# Fitting a minibinder to bacterial aminomethyltransferase

An arginine, long and positively charged, stands out on a loop at this site on bacterial aminomethyltransferase. The site also holds several lysines, a histidine, a tryptophan and nonpolar residues such as isoleucine, leucine and proline.

Target sequence: MAALLSTPLHAAHVAAGAKMVDFTGWHMPVQYAGILAEHKAVREDVGLFDVSHMGEIDFEGPQALAAVQKLITNDVTKLVDGQALYTAVCLQSGGIVDDCIVYRQAPERVRIVVNASNIAKDEAHFREHAGGMCEIINRSDETALIAVQGPRAIELSAQLSAQHSAKSGGASLADIKSFHFGPGEIAGKPVVAARTGYTGEDGFELFVAADHAHAVWDALIAGGAAPCGLGARDTLRLEAKLCLYGNDIDATTSPLEAGLGWVVKLAAGEFVGSEALAAQKRDGVARQLIGFRVQGKGTPRHDWELVASTDDGAEVIGHVTSGGPAPTVGGSVGIGYVRTGYHKPGTLIAARSKHKLLPVEIVKGPFYRRAT

Starting design, a helical minibinder of 76 residues: EIDYFGVYIEIKEIAKEFGKDEDLEELVEDFEWLAFYVPKNREKIKKQFEKIIDYAKKKGYNVDKLLELYNKYFRR

This is the structural model for those sequences.
């Protein structure tokens, strides 16, 4: 039995009395005060997540952008320095290896943030297909990542970084645009603040040196951010209809099946999987990932069937990949694949397990949209 | 007050020891739903835990840990 990995903030979570769980080999907080309270803090105020179990893989050298472009489905050549993008990383088959955010610091310095469970797999994949083009450096062990999310997240972060703003000619972290990033300083420690998230709220994801993470975390807590665990992270991302690798997407699904066609830029040139994805785009896909609202009481779960109607013996048309309570919008929601033809918003279908049959309605877009 | 989602986490960890059982998983997921949406209805949550224990007994699982956890939160 292998020992669980710990983030640089592990001792802080234990000292705060968080309920700790095994998350893909990581000893991680699932909650502190409670998932509903944490969810509400993010939606109405500001919450704080340790996401340091995510990986950071850097591409360095004159061909860094070209190397990354070969690996990802999206178009990295459209980025400017200080800009990020969301993308899939695919096999030659078009199956998804991971979904990632790519950060362009400079044409010769590009970072990919990868999901925690995929760090080794992604590094091996990157070296296989882009090794020799530039230096590929896994900086995951030396890098912490702290998400600060909610309607007060930008203001709080900017206030805590005010001394750096004064040194930098008055530029505030609040000036950083969505999917852009820049330097800051919190608790006297350098940070890189990226205006990205996984909650449907505005906020930052802060890159911090591993040995600085505790000071930055404590400053954000002292500033009023509520510590949040993986439970609230899941309820929040589900309300925003954001994919979870290993549940909603994996190596058996393509970005075109998963509603991620918007990150597939075939005109940007060849990339790993581009031929397979081009064929799928021409020919269409047999199944599509959709979001649905449960009509009434009950919560469908991973691997429940999706069936064409509420009738006994109704035809199986797909399966649920994620499902859970939706504390902000009420009731329960889910994500799943259905056969093409059953995927249109407004379609009434059902989720079925051994003991339950729950009417559901396919909906367009996220279940929750933040107010501006 | 009792953190019923914390209780759900403990139930889920104990249930892993019994191996894969879809019927048990659904009963445990029903407890999770109550913990999220009816957290003030102690009696409903208590009854759902009792259903989990009764099912585990019928299957011949060792319920000692479940009973200990139940008594911790619901004994009178």
């Amino acid at each position: 039995m292998a020992a669980l990995l710990s983030t640089p903030l592990h001792a802080a979570h234990v000292a705060a009395g968080a309920k700790m769980v095994d998350f893909t080999g990581w000893h991680m907080p699932v909650q502190y005060a409670g998932i509903l309270a944490e969810h509400k803090a993010v939606r109405e105020d500001v919450g704080l997540f340790d996401v340091s179990h995510m990986g950071e893989i850097d591409f360095e050298g004159p061909q860094a952008l070209a190397a990354v472009q070969k690996l990802i489905t999206n178009d990295v050549t459209k980025l400017v320095d200080g800009q990020a993008l969301y993308t899939a990383v695919c096999l030659q088959s078009g199956g998804i290896v991971d979904d990632c955010i790519v950060y362009r610091q400079a044409p010769e310095r590009v970072r990919i943030v990868v999901n925690a469970s995929n760090i080794a797999k992604d590094e091996a994949h990157f070296r296989e297909h882009a090794g020799g083009m530039c230096e590929i450096i896994n900086r995951s062990d030396e890098t912490a990542l702290i998400a600060v999310q909610g309607p007060r997240a930008i203001e709080l972060s900017a206030q805590l970084s005010a001394q750096h703003s004064a040194k930098s000619g008055g530029a505030s972290l609040a000036d950083i645009k969505s999917f852009h990033f820049g330097p800051g300083e919190i608790a006297g420690k350098p940070v890189v603040a990226a205006r990205t998230g996984y909650t449907g709220e505005d906020g930052f994801e802060l890159f911090v040196a591993a040995d600085h993470a505790h000071a930055v975390w404590d400053a954000l807590i002292a500033g009023g951010a509520a510590p949040c665990g993986l439970g609230a992270r899941d309820t929040l991302r589900l309300e925003a209809k954001l994919c979870l690798y290993g549940n909603d997407i994996d190596a058996t699904t393509s970005p075109l099946e998963a509603g991620l066609g918007w990150v597939v830029k075939l005109a940007a040139g060849e990339f790993v999987g581009s031929e397979a994805l081009a064929a799928q785009k021409r020919d269409g896909v047999a199944r599509q990932l959709i979001g649905f609202r449960v009509q009434g009481k009950g919560t469908p779960r991973h691997d429940w069937e999706l069936v064409a109607s509420t009738d006994d013996g109704a035809e199986v048309i797909g399966h649920v990949t994620s499902g859970g309570p939706a504390p902000t919008v009420g009731g329960s929601v889910g994500i799943g694949y259905v056969r093409t033809g059953y995927h249109k918003p407004g379609t009434l279908i059902a989720a079925r397990s051994k003991h339950k049959l729950l009417p559901v309605e396919i909906v367009k877009g996220p279940f929750y949209r933040r107010a501006t | 007050e009792i953190d019923y989602f914390g209780v759900y986490i403990e139930i889920k960890e104990i249930a892993k020891e019994f191996g894969k059982d879809e019927d048990l998983e659904e009963l445990v997921e029903d407890f999770e739903w109550l913990a999220f949406y009816v957290p003030k209805n102690r009696e409903k949550i208590k009854k759902q835990f009792e259903k989990i224990i009764d099912y585990a007994k019928k299957k011949g699982y060792n319920v000692d840990k479940l009973l200990e956890l139940y008594n911790k939160y619901f004994r009178r």

Every structure and outcome here is a model's prediction, and none is an experimental result. All swaps are in the binder, and each mutant is built from the best design so far and compared with it.

## Helix 1 and helix 2

When introduced into this binder, glycine 6 to glutamate is predicted to impair binding. The swap adds a negative charge to helix 1, but neither the start nor the mutant settles into a reliable pose, so contacts cannot explain the result.

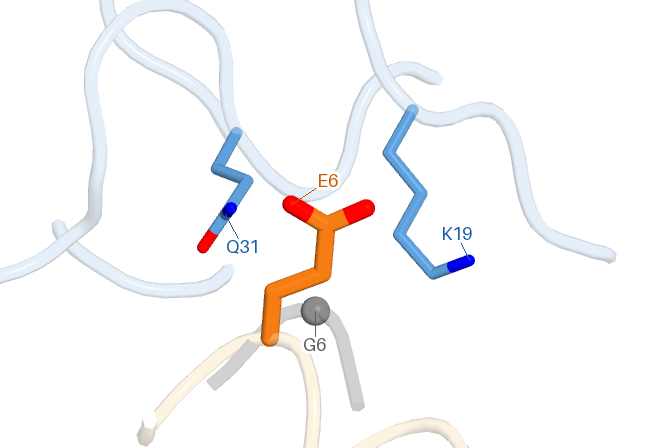
Glycine 6 to glutamate near the target's Lys19 and Gln31, with the old side chain gray, the new one orange and target residues blue. Here and below, any dashes link polar atoms that lie close in one sampled model; only those that persist from model to model count as bonds in the text.

If we introduce glutamate 10 to lysine, glutamate 29 to leucine and phenylalanine 36 to tyrosine, we see looser predicted binding. A charge reverses on helix 1, while helix 2 loses an acid and gains a hydroxyl. The binder's placement stays uncertain, and no single swap can take the blame.

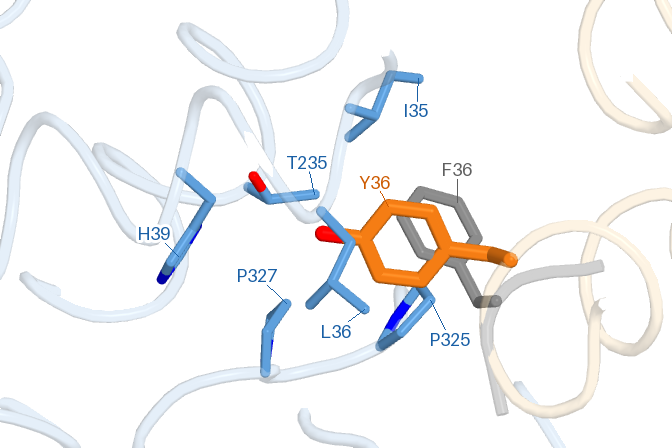
Phenylalanine 36 to tyrosine among the target's Ile35, Leu36, Pro325 and Pro327.

The computed affinity of the mutant with glycine 6 to serine, glutamate 26 to serine and glutamate 32 to methionine, set against the start, comes out behind. Removing acids from helix 2 may suit a lysine-rich site poorly, though there is no dependable pose to check this against.

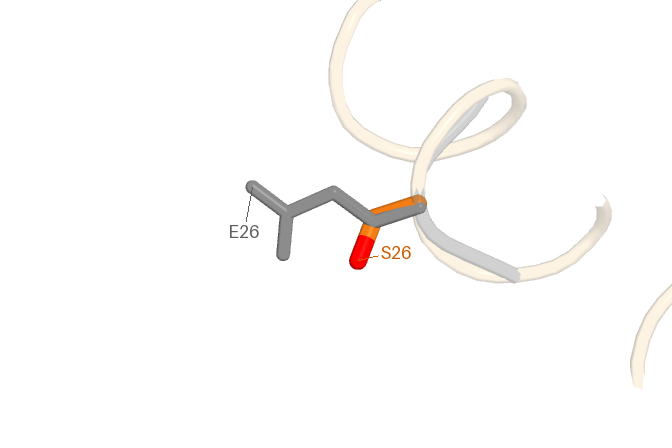
Glutamate 26 to serine, with the old binder laid onto the new pose and no target residue close enough to draw.

Glycine 6 to leucine, glutamate 10 to tryptophan and aspartate 23 to glutamate: modelled binding deteriorates versus the start. Helix 1 gains nonpolar bulk and an acid on helix 2 lengthens, but the binder still finds no definite position.

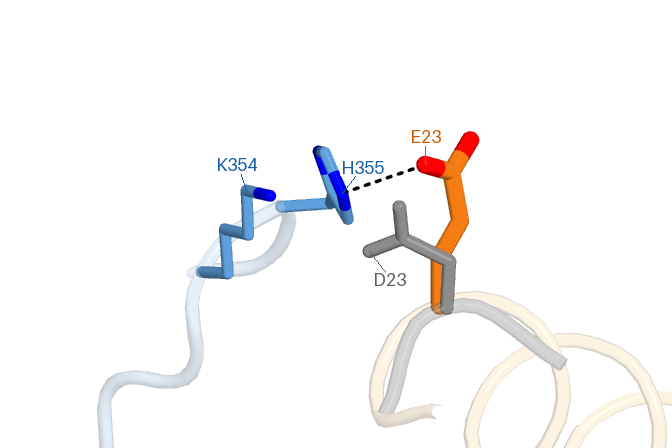
Aspartate 23 to glutamate beside the target's Lys354 and His355.

With glutamate 25 to aspartate, the binder is expected to bind about as tightly as before. This helix 2 side chain shortens by one carbon and keeps its charge. The pose remains unresolved, and the swap is not kept.

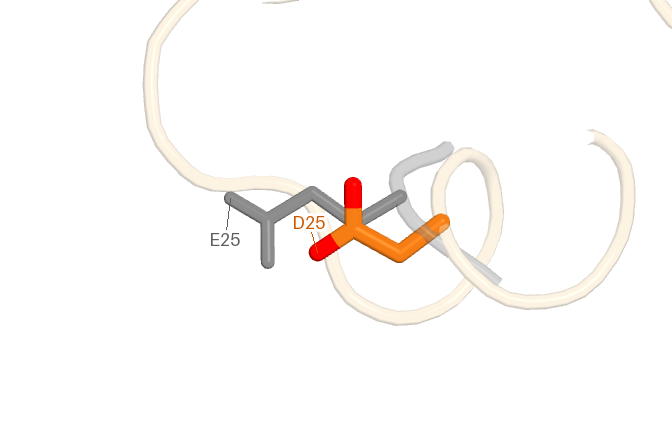
Glutamate 25 to aspartate, with no target residue near enough to draw.

Given glycine 6 to histidine, aspartate 23 to leucine and tryptophan 33 to glutamine, the model expects diminished binding. Helix 2 gives up an acid and an aromatic side chain, but no trustworthy contacts show whether either matters. The start remains the best design so far.

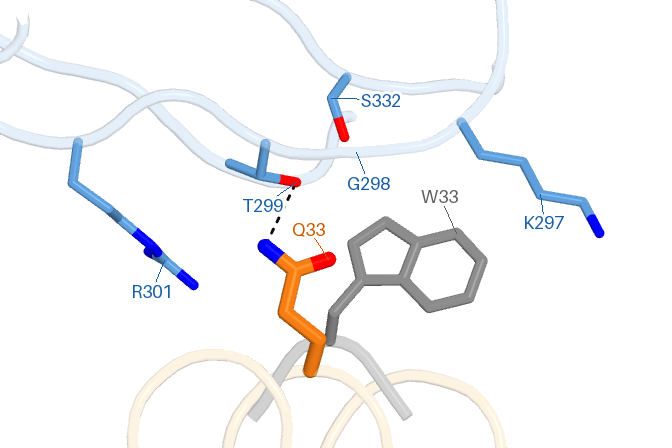
Tryptophan 33 to glutamine near the target's Lys297, Gly298, Thr299 and Arg301.

When introduced together, glutamate 10 to aspartate, glutamate 25 to aspartate, valine 28 to isoleucine and tryptophan 33 to tyrosine are predicted to improve binding. A well-defined pose now appears. On helix 1, Asp10 forms a salt bridge with the target's Lys19. On helix 2, Tyr33 lies against the target's Lys297 and Gly298, where glycine's lack of a side chain can let a flat ring approach the backbone.

The binder's Asp25 and Ile28 make no lasting contact, and Asp25 alone makes little difference. Asp10 and Tyr33 are therefore plausible contributors, though neither is tested separately. All four swaps carry forward.

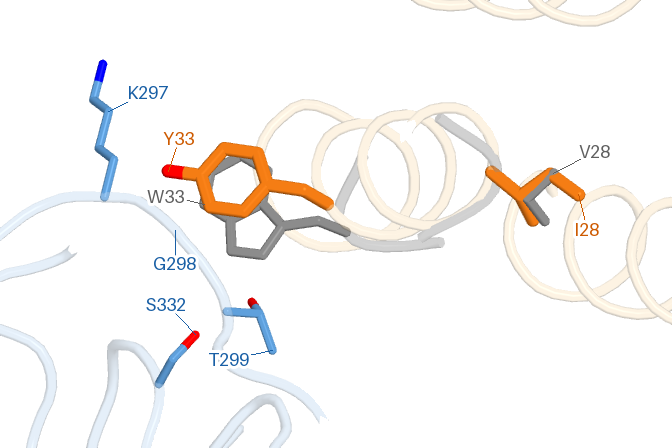
Tryptophan 33 to tyrosine and valine 28 to isoleucine, with the target's Lys297, Gly298, Thr299 and Ser332.

If we introduce glutamate 13 to glutamine, glutamate 29 to isoleucine, aspartate 30 to asparagine and phenylalanine 36 to alanine, the prediction is looser binding. Beforehand, the binder's Glu13 grazes target Val21, its Glu29 rests on target Arg301, and its Asp30 pairs with target Lys356. Its Phe36 covers the target's Leu36, Pro325 and Pro327.

Afterward, the defined pose is gone. Asparagine cannot form a salt bridge and alanine cannot fill a ring's space, so either loss could contribute. The swaps are dropped.

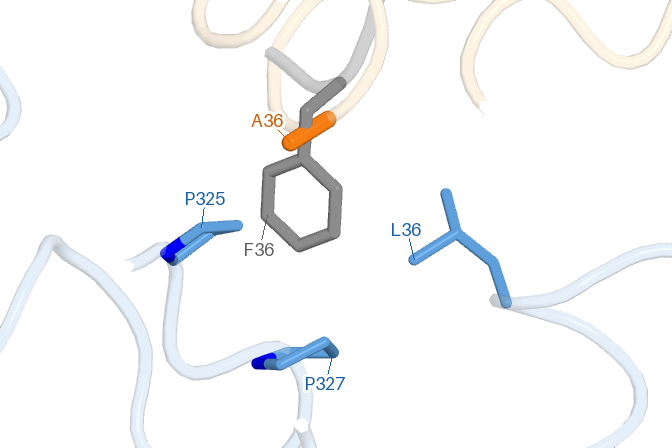
Phenylalanine 36 to alanine opposite the target's Leu36, Pro325 and Pro327.

The predicted affinity of the mutant with phenylalanine 5 to leucine, glycine 6 to glutamate and tyrosine 8 to tryptophan, set against the best design so far, comes out ahead. On helix 1, Phe5 leans on the target's Ile35, whereas its replacement meets the target's Leu36. The binder's Trp8 just brushes target Ile35, where Tyr8 has no stable contact. Its Gly6 only skims the target's Lys19 and Gln31, but Glu6 lies along that lysine and forms a salt bridge with it.

The same glutamate fares worse on its own in the starting design, so its value may depend on an established pose, or its companions may supply the gain. All three swaps are kept.

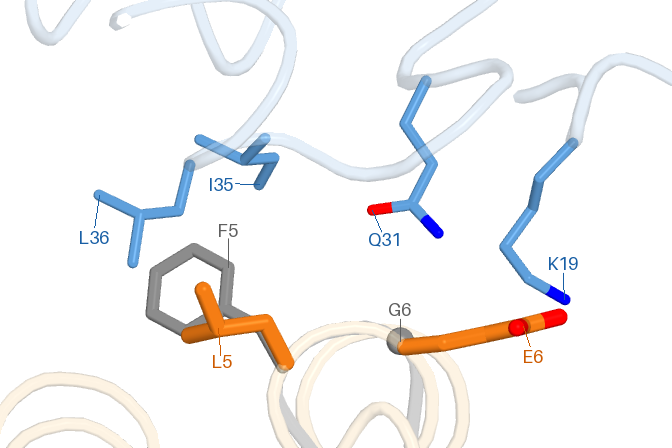
Glycine 6 to glutamate and phenylalanine 5 to leucine, with the target's Lys19, Gln31, Ile35 and Leu36.

## The target's Lys354 and Arg301 loops

Aspartate 23 to threonine: predicted binding deteriorates versus the best design so far. On helix 2, Asp23 touches the target's Lys354 and His355, forming a salt bridge with the first and a hydrogen bond with the second. Threonine preserves the histidine contacts but loses the lysine. This suggests that the charge matters beyond hydrogen bonding alone, and Asp23 stays.

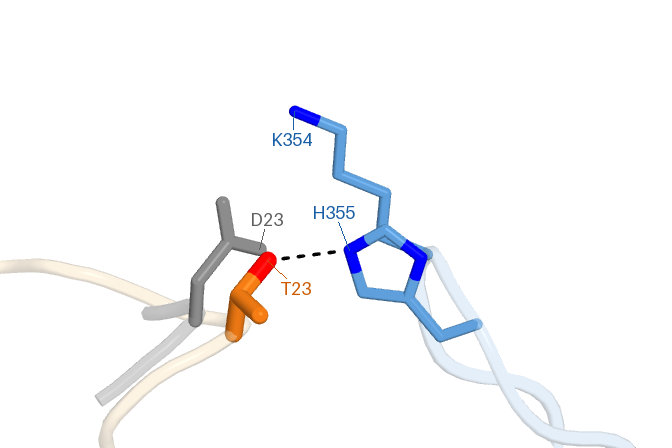
Aspartate 23 to threonine beside the target's Lys354 and His355.

With glutamate 29 to alanine, the binder is expected to bind far more tightly. Glu29, in the middle of helix 2, forms a salt bridge with the target's Arg301. Alanine gives that up while still touching the arginine. The binder's Glu32 also loses its bridge to that arginine, and its Asp23 stops packing against target Lys354. In return, the binder's Trp8 and Ile9 settle onto target Ile35, and its Glu26 onto target Trp304.

A likely reading is that a small side chain lets both helices seat better. Alanine also favors helix formation and thins out a crowded run of acids, and these benefits may outweigh the salt bridges. Ala29 carries forward.

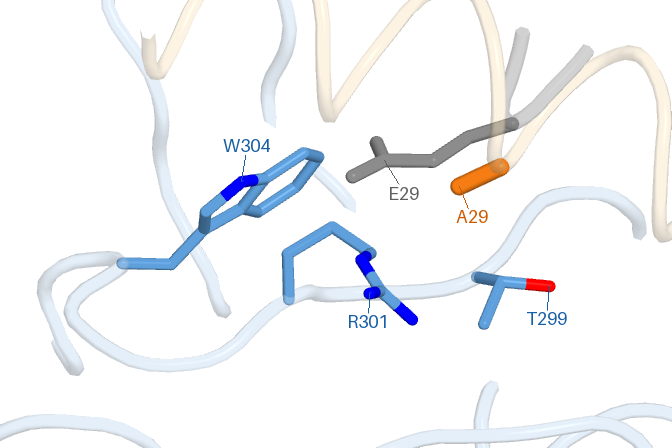
Glutamate 29 to alanine facing the target's Thr299, Arg301 and Trp304.

## Around the target's Val21

Given lysine 12 to glutamate, glutamate 13 to methionine and leucine 69 to isoleucine, the model expects improved binding. On helix 1, Lys12 has no regular partner, while Glu12 forms a salt bridge with the target's Arg301. The binder's Met13 rests on target Val21 as the glutamate does, but offers it a nonpolar surface. Position 69, on helix 4, has no persistent target contact either way.

Elsewhere, the binder's Leu5, Asp23 and Asp25 gain packing against the target's Leu36, Lys354 and Arg301, respectively. Its Glu26 leaves target Trp304, and its Lys44 no longer sits near the like charge of target Lys297. The credit cannot be divided, and all three swaps are kept.

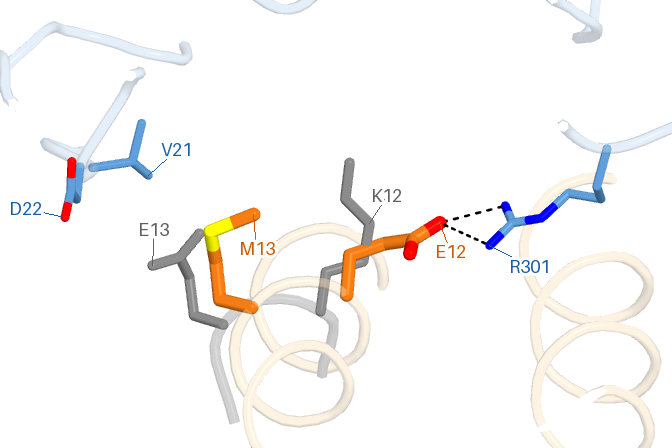
Glutamate 13 to methionine and lysine 12 to glutamate, with the target's Val21, Asp22 and Arg301.

When introduced into this binder, isoleucine 9 to leucine, methionine 13 to lysine and aspartate 30 to glutamate are predicted to impair binding. The binder's Leu9 retains contact with the target's Lys19, Val30, Gln31 and Ile35, and its Glu30 keeps the bridge to target Lys356 while adding packing. Its Lys13, however, lets go of target Val21, perhaps because a charged tip suits valine poorly.

The binder also loses the links from its Asp3, Leu5 and Glu12 to the target's Gln31, Leu36 and Arg301, and its Lys44 again approaches target Lys297. New packing on the target's Trp304 and Pro327 apparently fails to compensate. None of these swaps is kept.

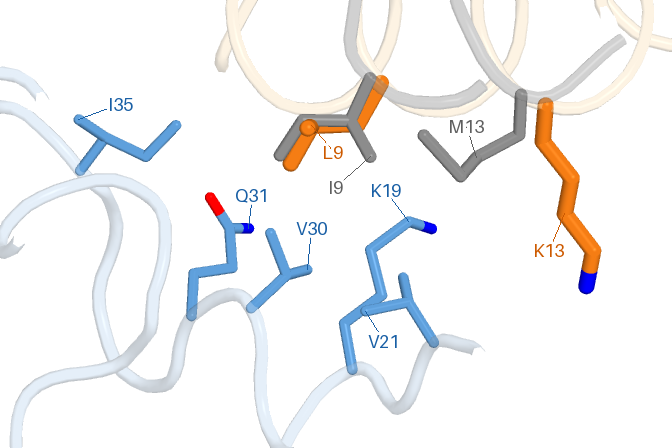
Isoleucine 9 to leucine and methionine 13 to lysine, with the target's Lys19, Val21, Val30, Gln31 and Ile35.

## Along helix 2

If we introduce glutamate 22 to proline, we see looser modelled binding. The binder's Glu22 lies against target Lys354, whereas proline only grazes target Ser353. Farther away, the binder's Trp8 and Phe36 both lose their packing on target Ile35. Proline's rigid backbone may alter the start of helix 2 and shift the whole binder. Glu22 stays.

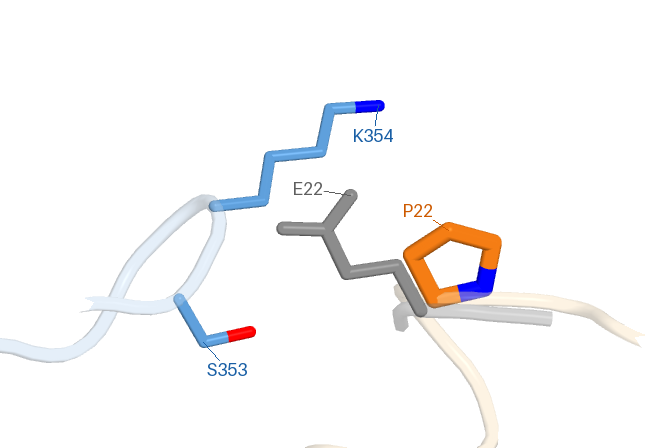
Glutamate 22 to proline beside the target's Ser353 and Lys354.

The computed affinity of the mutant with isoleucine 28 to tyrosine, alanine 29 to aspartate and glutamate 32 to leucine comes out far behind the best design so far. Before the swaps, all three binder positions meet the target's Arg301: Ile28 lightly, Ala29 by packing and Glu32 through a salt bridge, present again in this design. That glutamate also touches target Pro325.

The mutant can no longer be placed reliably and is discarded. Crowding near the arginine would fit the earlier benefit of alanine, but the effects of the swaps cannot be separated.

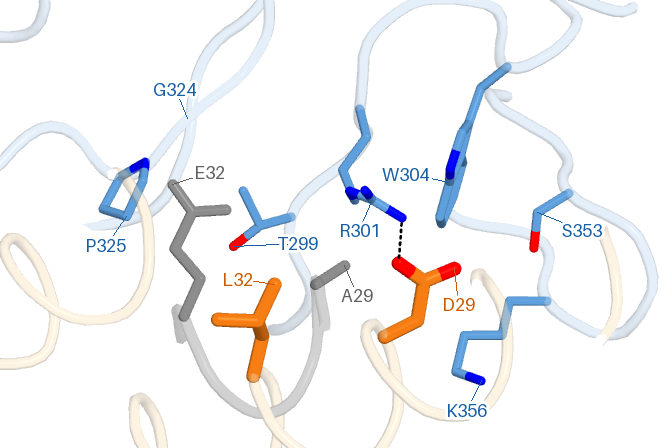
Alanine 29 to aspartate and glutamate 32 to leucine, with target residues including Arg301, Trp304 and Pro325.

## The target's Val30 and Gln31 strand

Isoleucine 9 to arginine: predicted binding holds about steady versus the best design so far. On helix 1, arginine keeps the packing against the target's Lys19, Val30 and Gln31, probably through its hydrocarbon stem, and trades contact with target Ile35 for a hydrogen bond to that glutamine.

The binder's Glu6 replaces its Asp3 in hydrogen bonding to target Gln31 but stops packing against target Lys19. Its Asp23 gains packing on target His355, its Glu12 loses the bridge to target Arg301, and its Glu22 nears the like charge of target Asp303. Gains and losses seem to cancel, and Ile9 stays.

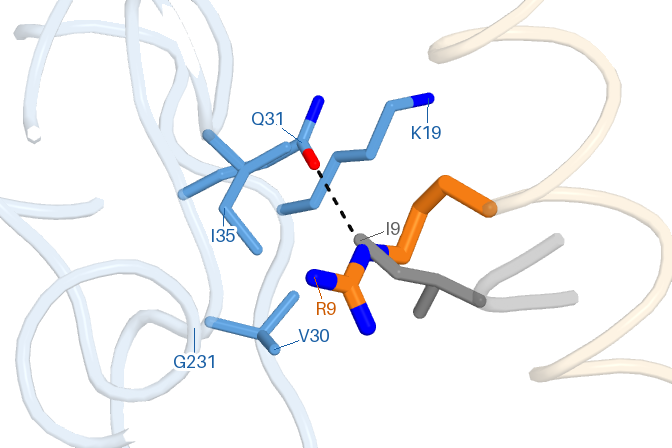
Isoleucine 9 to arginine among the target's Lys19, Val30, Gln31 and Ile35.

## The whole interface

The best design overall carries the new residues Leu5, Glu6, Trp8, Asp10, Glu12, Met13, Asp25, Ile28, Ala29, Tyr33 and Ile69. It is predicted to bind far better than the start, with a confidently modelled interface.

Final sequence: EIDYLEVWIDIEMIAKEFGKDEDLDELIADFEYLAFYVPKNREKIKKQFEKIIDYAKKKGYNVDKLLEIYNKYFRR

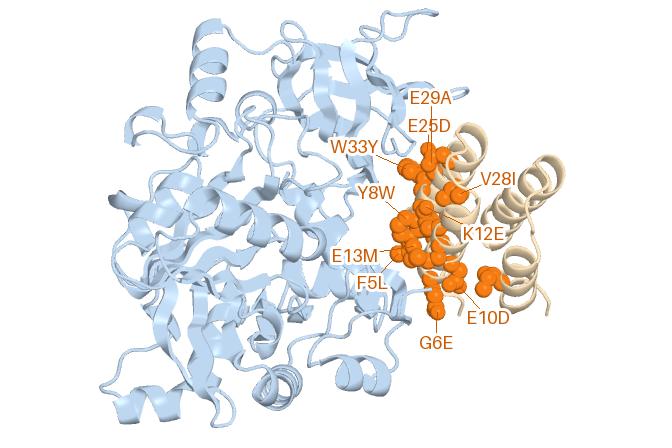
The final complex, with the target pale blue, the binder pale orange and side chains that differ from the start as orange spheres.

The predictions favor a binder that combines nonpolar packing with well-placed acids. On helix 1, they favor hydrophobic side chains at positions 5, 8 and 9 around the target's Ile35, although position 9 tolerates arginine, and methionine at 13 against target Val21. Acids at binder positions 6 and 10 pair with target Lys19.

On helix 2, the clearest preference is for a small residue, alanine, at 29 against target Arg301, with salt bridges coming instead from binder positions 12, 25 and 32. The binder's Asp23, Glu26 and Asp30 supply hydrogen bonds and charge pairs along the target's Ser353 to Lys356. Its aromatic Tyr33 covers target Lys297 and Gly298, its Phe36 spans the target patch around Leu36 and Pro325, and its Tyr37 hydrogen bonds to the target backbone at Ala326 and Gly331. Many of these roles rest on modelled contacts or grouped swaps alone.

The predictions argue against glutamate at binder position 29, proline at 22 and losing the acid at 23. Less directly, they discourage lysine at 13, added bulk around the target's Arg301 and removing the binder's ring at 36.